Interviewer: A tyrosine in one of the target's loops has several nanobody side chains gathered around it. The target is a DUF7793 domain-containing protein from Flavobacteriaceae, possibly just one domain of it.

Target: MKKSFENSYATYSLVNNILCVSYKKGQLITLPAAKKIVSDRLRLQDHISLPVLCNISDFQYANYAARNYLAHTGSLLTQAVAIVCADIEQQSMSTYFIDVCVPSVPTRVFLDEPSAFQFLHNYKKVRL

Starting nanobody: QVKLQQSGGGLVQPGGSLRLSCAASESIFSFDAMGWYRQAPGNQRELVATIVGKDKTLYADSVKGRFTISRDNAKNTVYLQMNNLEPGDTAVYYCNLEERLGGGRSREYWGQGTQVTVSS

Folding the sequences together gives this model.
């Protein structure tokens, strides 16, 4: 199994059994793009559920249809999600996203990767 | 509740220009995103330009450098200036506004559509 993968929208890497997804700059994310992002993640996971770190530092925009898709189908095979933001504006937007979409798995927003990895580490050890 | 009235389409030769307008029945100052989509027959509707938040404008690669989105808050109107039009730009164009409803929810409003045809 490859430890990394890339498509037009994102890069994917597996770091200590945490799946890291980093969104690329300059993309307008609509429903077809959201579907590709999720389908490539699921293919890389090969039926294995993992904690996921989503780095949105370079993220520009997703319309409502895409955001809704990512919040629901985008949670498949995730044990928990950490969203890493570049700034307080992205943090505020991500917090509102969680409030609206009510992701089906534990989801938290962070301003740095070390804090995000610490949160996700708790989900690597316990399966219920 | 919010009504969107579009105008400004039509038939134009390749290389020509058109300006589309989308007038809202209420203030547009507080909307999260204001954008233009287009749909050609047999294709999915695609986002071509959007204003996000206060001032961030974003464009699809196929229209960058040729299209300019703007707004006039005093007239509650969003514009799409289309320059150097190509036959591939032929489509029905729709304006879209996203209204934040609180608690992170959004409501979308769509204009009625306006035809743009680019042919020699």
């Amino acid at each position: 199994m490859k430890k990394s993968f890339e498509n037009s929208y994102a890069t994917y890497s597996l770091v200590n059994n945490i799946l890291c997804v980093s969104y690329k700059k300059g993309q307008l994310i609509t429903l077809p793009a959201a579907k590709k992002i999720v389908s490539d993640r699921l293919r890389l996971q090969d039926h294995i559920s993992l904690p996921v770190l989503c780095n949105i530092s370079d993220f520009q925009y997703a319309n409502y249809a895409a955001r809704n898709y990512l919040a629901h189908t985008g949670s498949l095979l995730t044990q928990a999600v950490a969203i890493v933001c570049a700034d307080i504006e992205q943090q505020s937007m991500s917090t509102y996203f969680i409030d609206v979409c009510v992701p089906s798995v534990p989801t938290r927003v962070f301003l740095d990767e070390p804090s995000a990895f610490q949160f996700l580490h708790n989900y690597k050890k316990v399966r219920l | 509740q919010v009504k969107l009235q579009q105008s400004g389409g039509g038939l134009v030769q390749p290389g020509g220009s058109l300006r589309l307008s989308c007038a809202a029945s209420e203030s547009i100052f507080s909307f999260d995103a204001m954008g233009w989509y287009r749909q050609a027959p047999g294709n999915q509707r695609e986002l071509v330009a959007t204003i996000v938040g206060k001032d961030k404008t974003l464009y699809a690669d196929s229209v960058k450098g040729r299209f300019t989105i703007s707004r006039d808050n005093a007239k509650n109107t969003v514009y799409l200036q289309m320059n150097n039009l190509e036959p591939g730009d032929t489509a029905v164009y729709y304006c879209n506004l996203e209204e934040r409803l609180g608690g992170g929810r959004s409501r979308e409003y769509w204009g009625q559509g306006t035809q743009v045809t680019v042919s020699s």

What does the interface look like?

Designer: All the structures and outcomes here are computed, and none has been tested experimentally. Numbering runs sequentially along each chain, with no antibody scheme. That tyrosine is target Y61, contacted by the binder's L47, T50, V52 and L58. Binder E98 and S106 lie against target Y64, and E98 forms a salt bridge with target R67.

Interviewer: The first round mutates the binder with L58→S and G104→F. True or false: the pair would favor binding.

Designer: False; it is predicted to disfavor binding. L58, in CDR2, rests on target L28 and Y61, while G104, in CDR3, grazes target V100. The variant has no reliable pose. Lost hydrophobic contact or added loop bulk could be responsible.

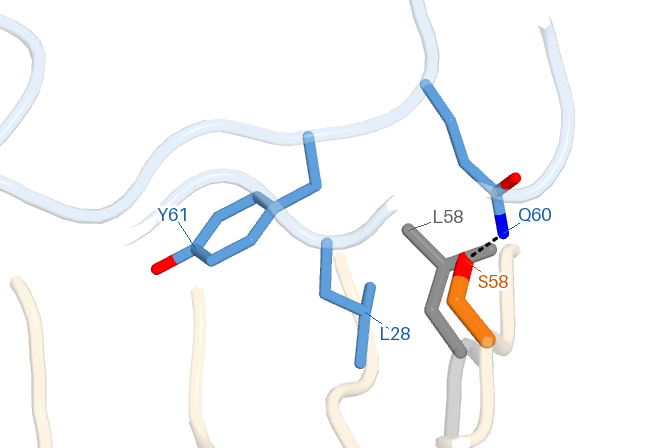
L58→S near target L28, Q60 and Y61, with the old side chain gray, the new one orange and target residues blue. Throughout, dashed lines are the polar contacts of just the one model drawn; the text follows the consensus of the predictions, so the two can differ.

Interviewer: Does S106→A improve binding, or is it a liability?

Designer: It improves predicted binding and becomes the running best. This CDR3 position still sits against target Y64, whose ring may prefer a methyl to a hydroxyl. Binder E98 loses its salt bridge, but binder R100 gains a hydrogen bond to target Y96, the Y59 backbone gains one to target Q60, and A60 settles on target L28.

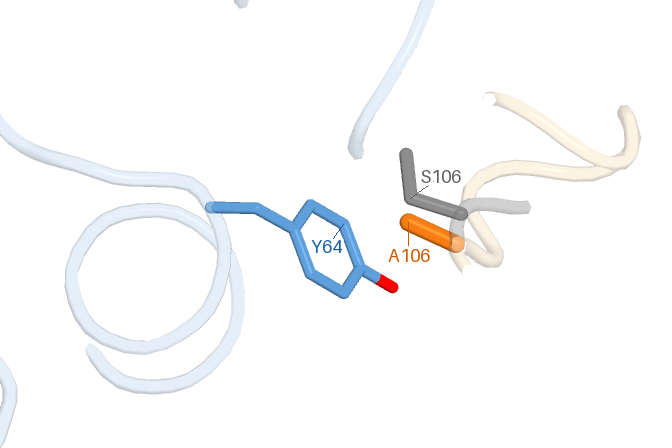
S106→A beside target Y64, with the old binder laid onto the new pose.

Interviewer: Could F29→S with L58→F give a tighter hold?

Designer: No, the predicted hold stays similar, so neither is kept. Position 29, in CDR1, makes no lasting contact either way. L58 now lies on target Q60 and Y61. Phenylalanine also reaches target L28, but binder A60 leaves it, and binder R100 comes near the like charge of target R67.

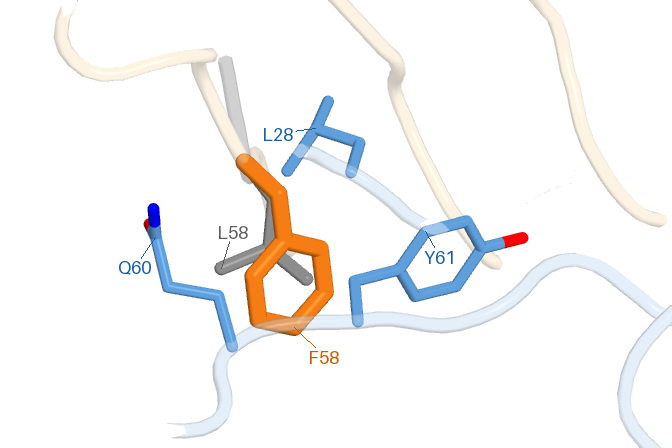
L58→F with target L28, Q60 and Y61.

Interviewer: How would Y59→T with G104→V change engagement?

Designer: The pair weakens predicted engagement. In CDR2, position 59 loses its backbone hydrogen bond to target Q60. G104 hydrogen-bonds through its backbone to target Y64 and V100, whereas valine only brushes V100. Binder E98 regains its salt bridge, apparently without making up the loss. Either mutation could be responsible.

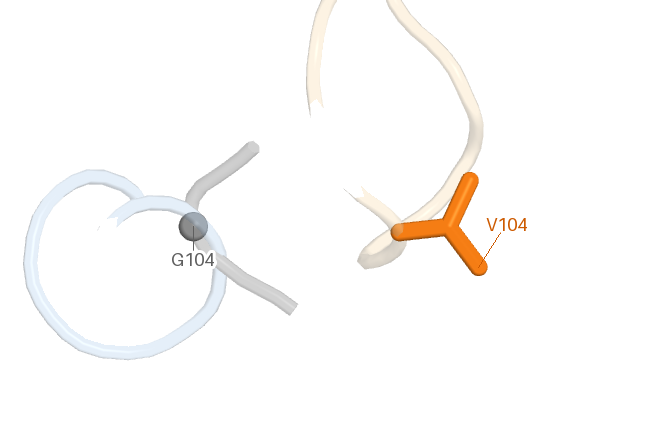
G104→V, with the old binder laid onto the new pose and no target residue close enough to draw.

Interviewer: Does L58→F with G103→P improve complementarity?

Designer: No, predicted binding is about unchanged, and the pair is dropped. Phenylalanine again adds target L28, and the CDR3 proline only skims target Y64 and V100. Binder A60 leaves target L28 and binder Q44 leaves target P32, so gains and losses may cancel.

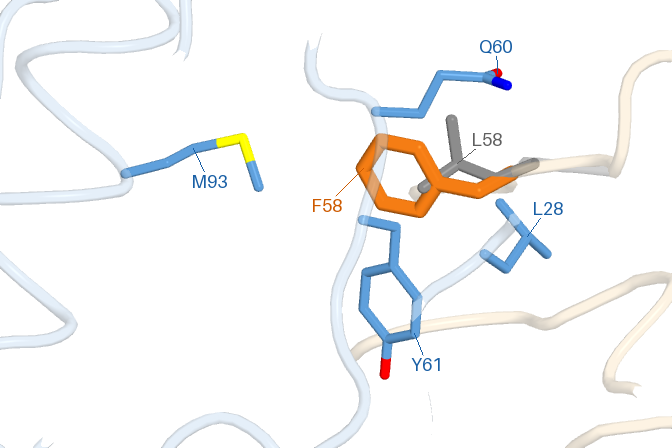
L58→F with target L28, Q60, Y61 and M93.

Interviewer: With Y59→H alone, would binding suffer?

Designer: No, it is expected to hold steady. The backbone hydrogen bond to target Q60 gives way to glancing contact with target L28 and Q60, suggesting that bond is dispensable. Y59 stays.

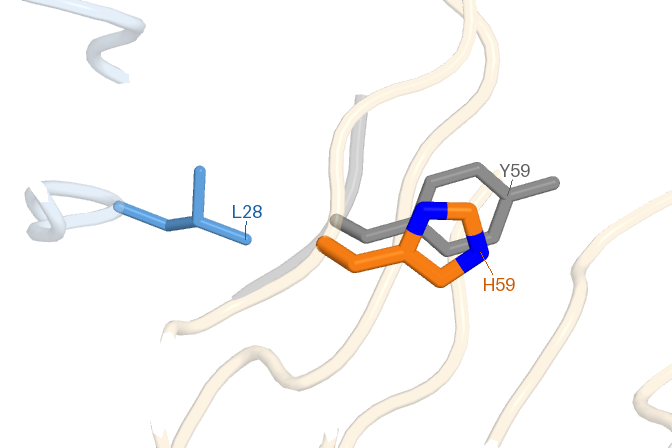
Y59→H beside target L28.

Interviewer: True or false: relative to the running best, A33→L would favor binding.

Designer: False; it is predicted to disfavor binding strongly. A33, in CDR1, only just reaches target Y61, and leucine leaves no dependable pose. There is probably too little room for it.

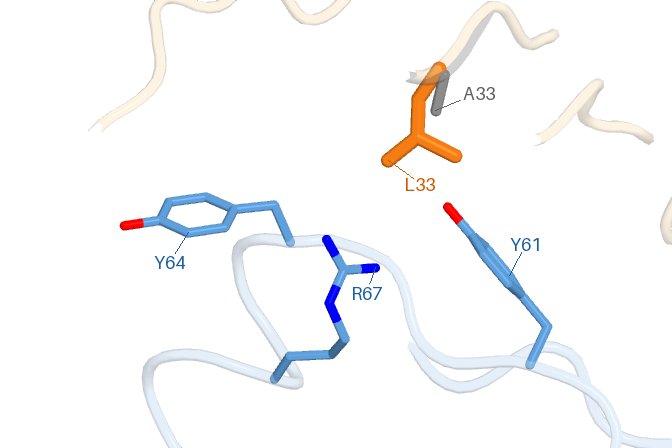
A33→L near target Y61, Y64 and R67, with the variant laid onto the earlier pose.

Interviewer: Is L58→N an improvement or a liability?

Designer: It is a large predicted liability. Leucine covers target Q60 and Y61, while the similarly sized but polar asparagine yields no trustworthy pose. Together with the serine and phenylalanine variants, this suggests the position needs a hydrophobic side chain.

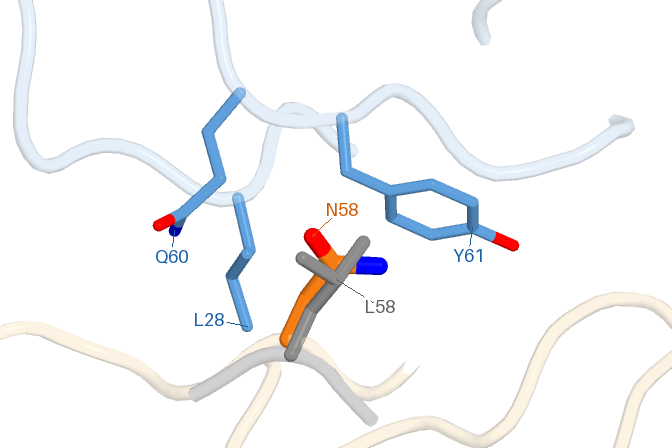
L58→N near target L28, Q60 and Y61, with the variant laid onto the earlier pose.

Interviewer: Could D32→S tighten the hold?

Designer: No, the modelled hold is looser. D32, in CDR1, has no lasting contact, and serine merely grazes target Y96. Binder Y59, A60 and D61 lose their contacts with target Q60, L28 and G26, although binder L58 and E98 each gain one. The local contacts don't explain these distant shifts.

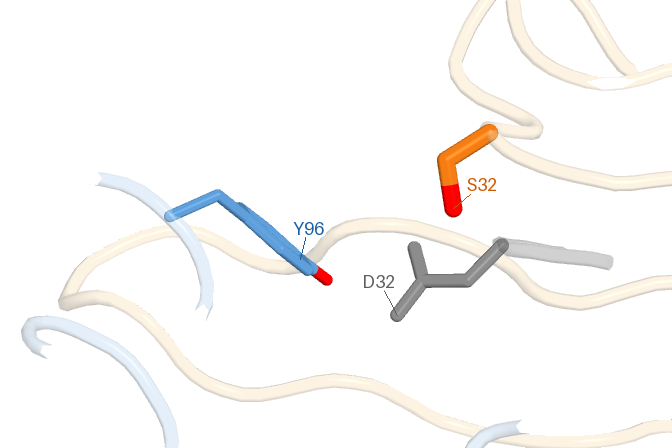
D32→S beside target Y96.

Interviewer: What would E98→I do to engagement?

Designer: It greatly weakens predicted engagement, and no convincing pose remains. This CDR3 glutamate rests on target Y64 and hydrogen-bonds to its backbone. An isoleucine side chain cannot make that bond, and probably suits the neighboring target R67 poorly.

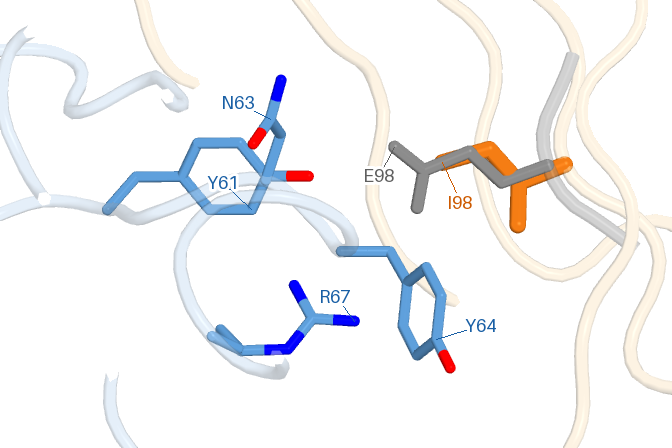
E98→I near target Y61, N63, Y64 and R67, with the variant laid onto the earlier pose.

Interviewer: Does G103→S improve complementarity?

Designer: No, computed binding is much the same. Both residues only brush target V100, so the hydroxyl seems to add nothing. Glycine stays.

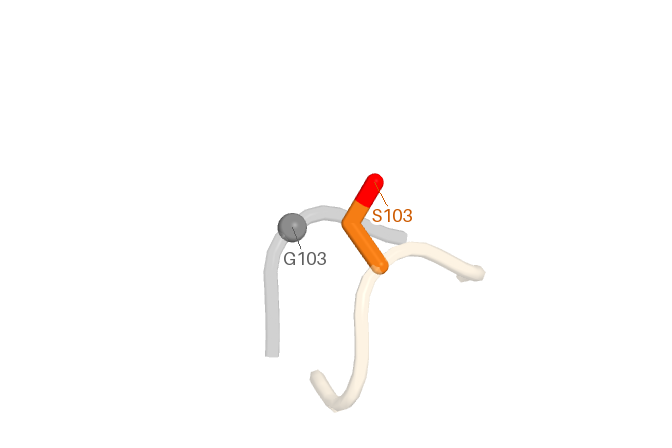
G103→S, with no target residue close enough to draw.

Interviewer: If E98→D were made, would binding suffer?

Designer: No, it is predicted to hold steady, though the pose shifts. The shorter acid trades target Y64 for a hydrogen bond to target Y61 and a salt bridge with R67. Binder A33 and R100 gain contact with target Y61, while binder K56 loses its salt bridge to target E89. E98 stays, but the acidic group seems to matter more than its reach.

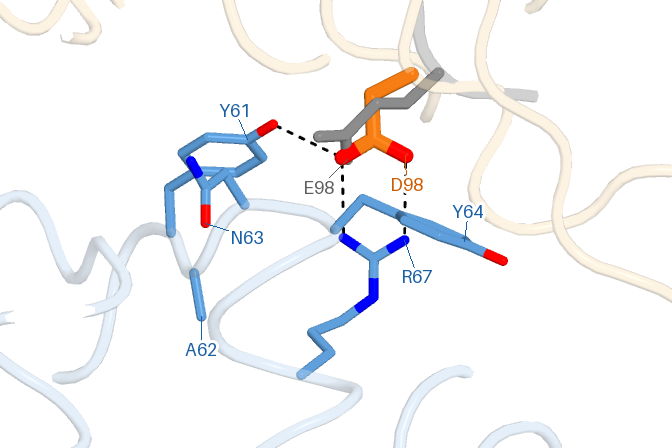
E98→D among target Y61, A62, N63, Y64 and R67, with the old binder laid onto the new pose.

Interviewer: True or false: D32→Y with G104→T would favor binding.

Designer: True, by a large predicted margin, and this becomes the running best. Y32 lies against target Y96, plausibly offering ring surface that aspartate and serine lack. T104 exchanges glycine's backbone hydrogen bonds for packing on target D99 and V102. Binder E98 regains target R67 and hydrogen-bonds to target Y96, while binder Y59, A60 and D61 lose contacts. Neither mutation appears alone, so the credit belongs to the pair.

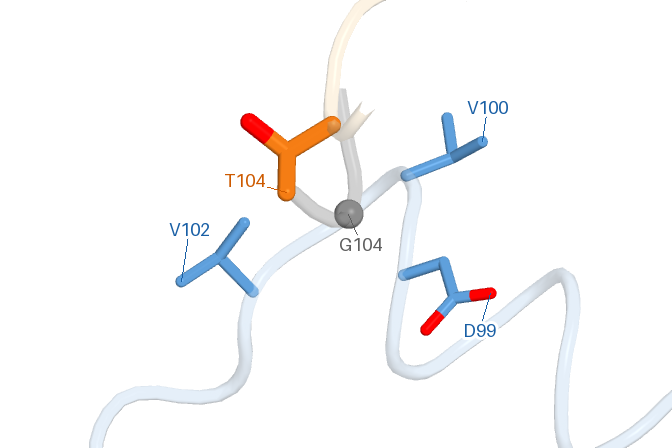
G104→T with target D99, V100 and V102, with the old binder laid onto the new pose.

Interviewer: Does G103→P on this design improve binding, or is it a liability?

Designer: It improves predicted binding and joins the running best. Glycine grazes target D99, and proline also brushes target V100. Binder A106 gains a backbone hydrogen bond to target Y64, while T104 leaves target D99. Proline may stiffen the loop in a useful shape. It brought no gain alongside L58→F earlier, so any such benefit seems to depend on context.

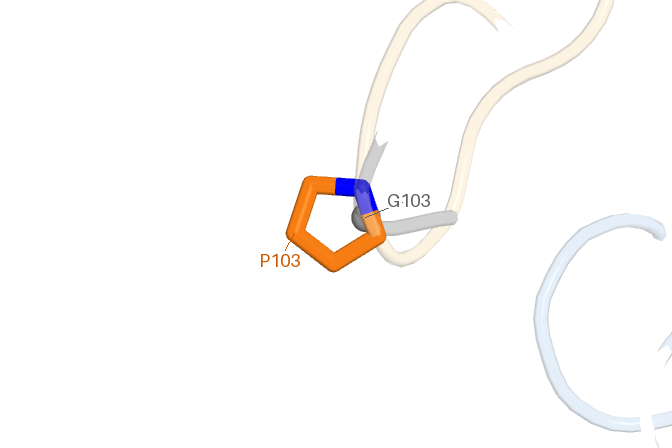
G103→P, with no target residue close enough to draw.

Interviewer: Could R105→L give a tighter hold?

Designer: No, a much looser one is predicted. This CDR3 arginine only skims target V100, and leucine makes no lasting contact. Yet binder R100 loses its salt bridge to target D99 and its packing on V100, and binder K56 stops resting on target E89. R105 may support the loop indirectly.

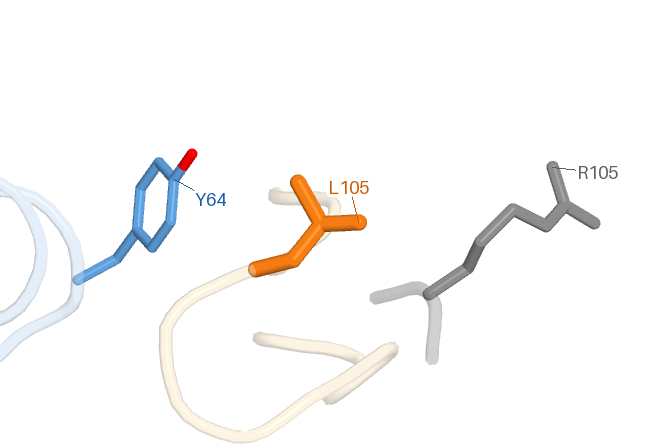
R105→L near target Y64, with the old binder laid onto the new pose.

Interviewer: How would V52→L with E98→I change engagement?

Designer: Predicted engagement weakens sharply, with no reliable pose. V52, in CDR2, sits on target Y61, while E98 engages target Y64, R67 and Y96. Isoleucine at 98 was damaging alone, so this tells us little about V52→L.

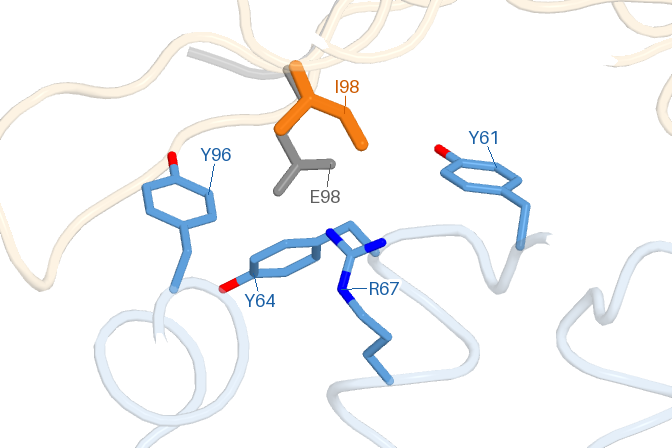
E98→I with target Y61, Y64, R67 and Y96.

Interviewer: Does R100→T with A106→E improve complementarity?

Designer: No, predicted binding worsens greatly. Binder R100 lies on target Y96 and V100 and pairs with D99, whereas threonine hardly reaches Y96. Glutamate at 106 loses alanine's backbone bond to target Y64 and its contact with V100. Both CDR3 positions lose their grip, and their effects can't be separated.

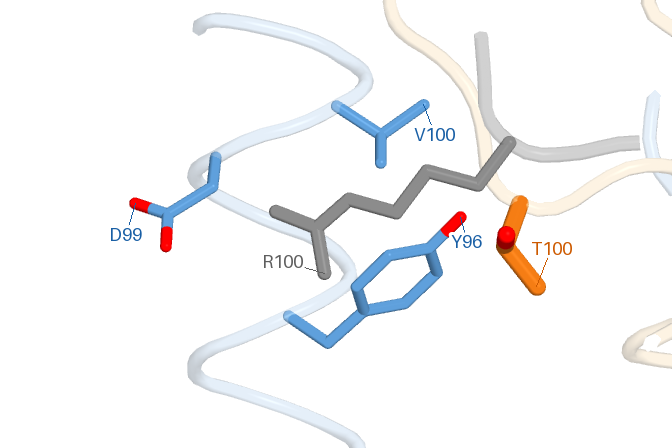
R100→T with target Y96, D99 and V100.

Interviewer: Which design is best overall?

Designer: The one carrying S106→A, D32→Y, G104→T and G103→P. It is predicted to bind far better than the start, with a confidently modelled interface.

Its sequence: QVKLQQSGGGLVQPGGSLRLSCAASESIFSFYAMGWYRQAPGNQRELVATIVGKDKTLYADSVKGRFTISRDNAKNTVYLQMNNLEPGDTAVYYCNLEERLGPTRAREYWGQGTQVTVSS

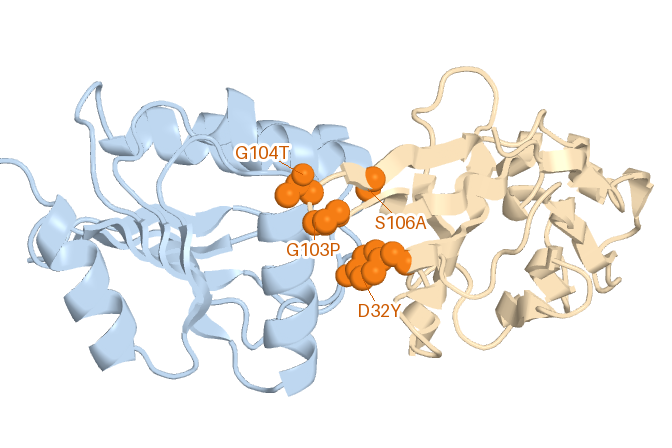
The final complex, with the target pale blue, the binder pale orange and side chains that differ from the start as orange spheres.

Interviewer: What does this target want from a binder?

Designer: The predictions favor covering target Y61 and L28 with largely hydrophobic side chains: binder L47, T50, V52 and leucine or phenylalanine at 58. They favor an acid at binder 98 facing target R67, and arginine at 100 spanning target Y96, D99 and V100. Binder Y37 hydrogen-bonds to target N63, and K56 pairs with target E89. Also favored are alanine at binder 106, a tyrosine at 32 against target Y96 together with T104, and, in that setting, proline at 103.

They argue against small polar residues at binder 58, bulk at 33, a hydrophobic replacement for the acid at 98, and swapping R105 for leucine, however little that arginine appears to touch the target.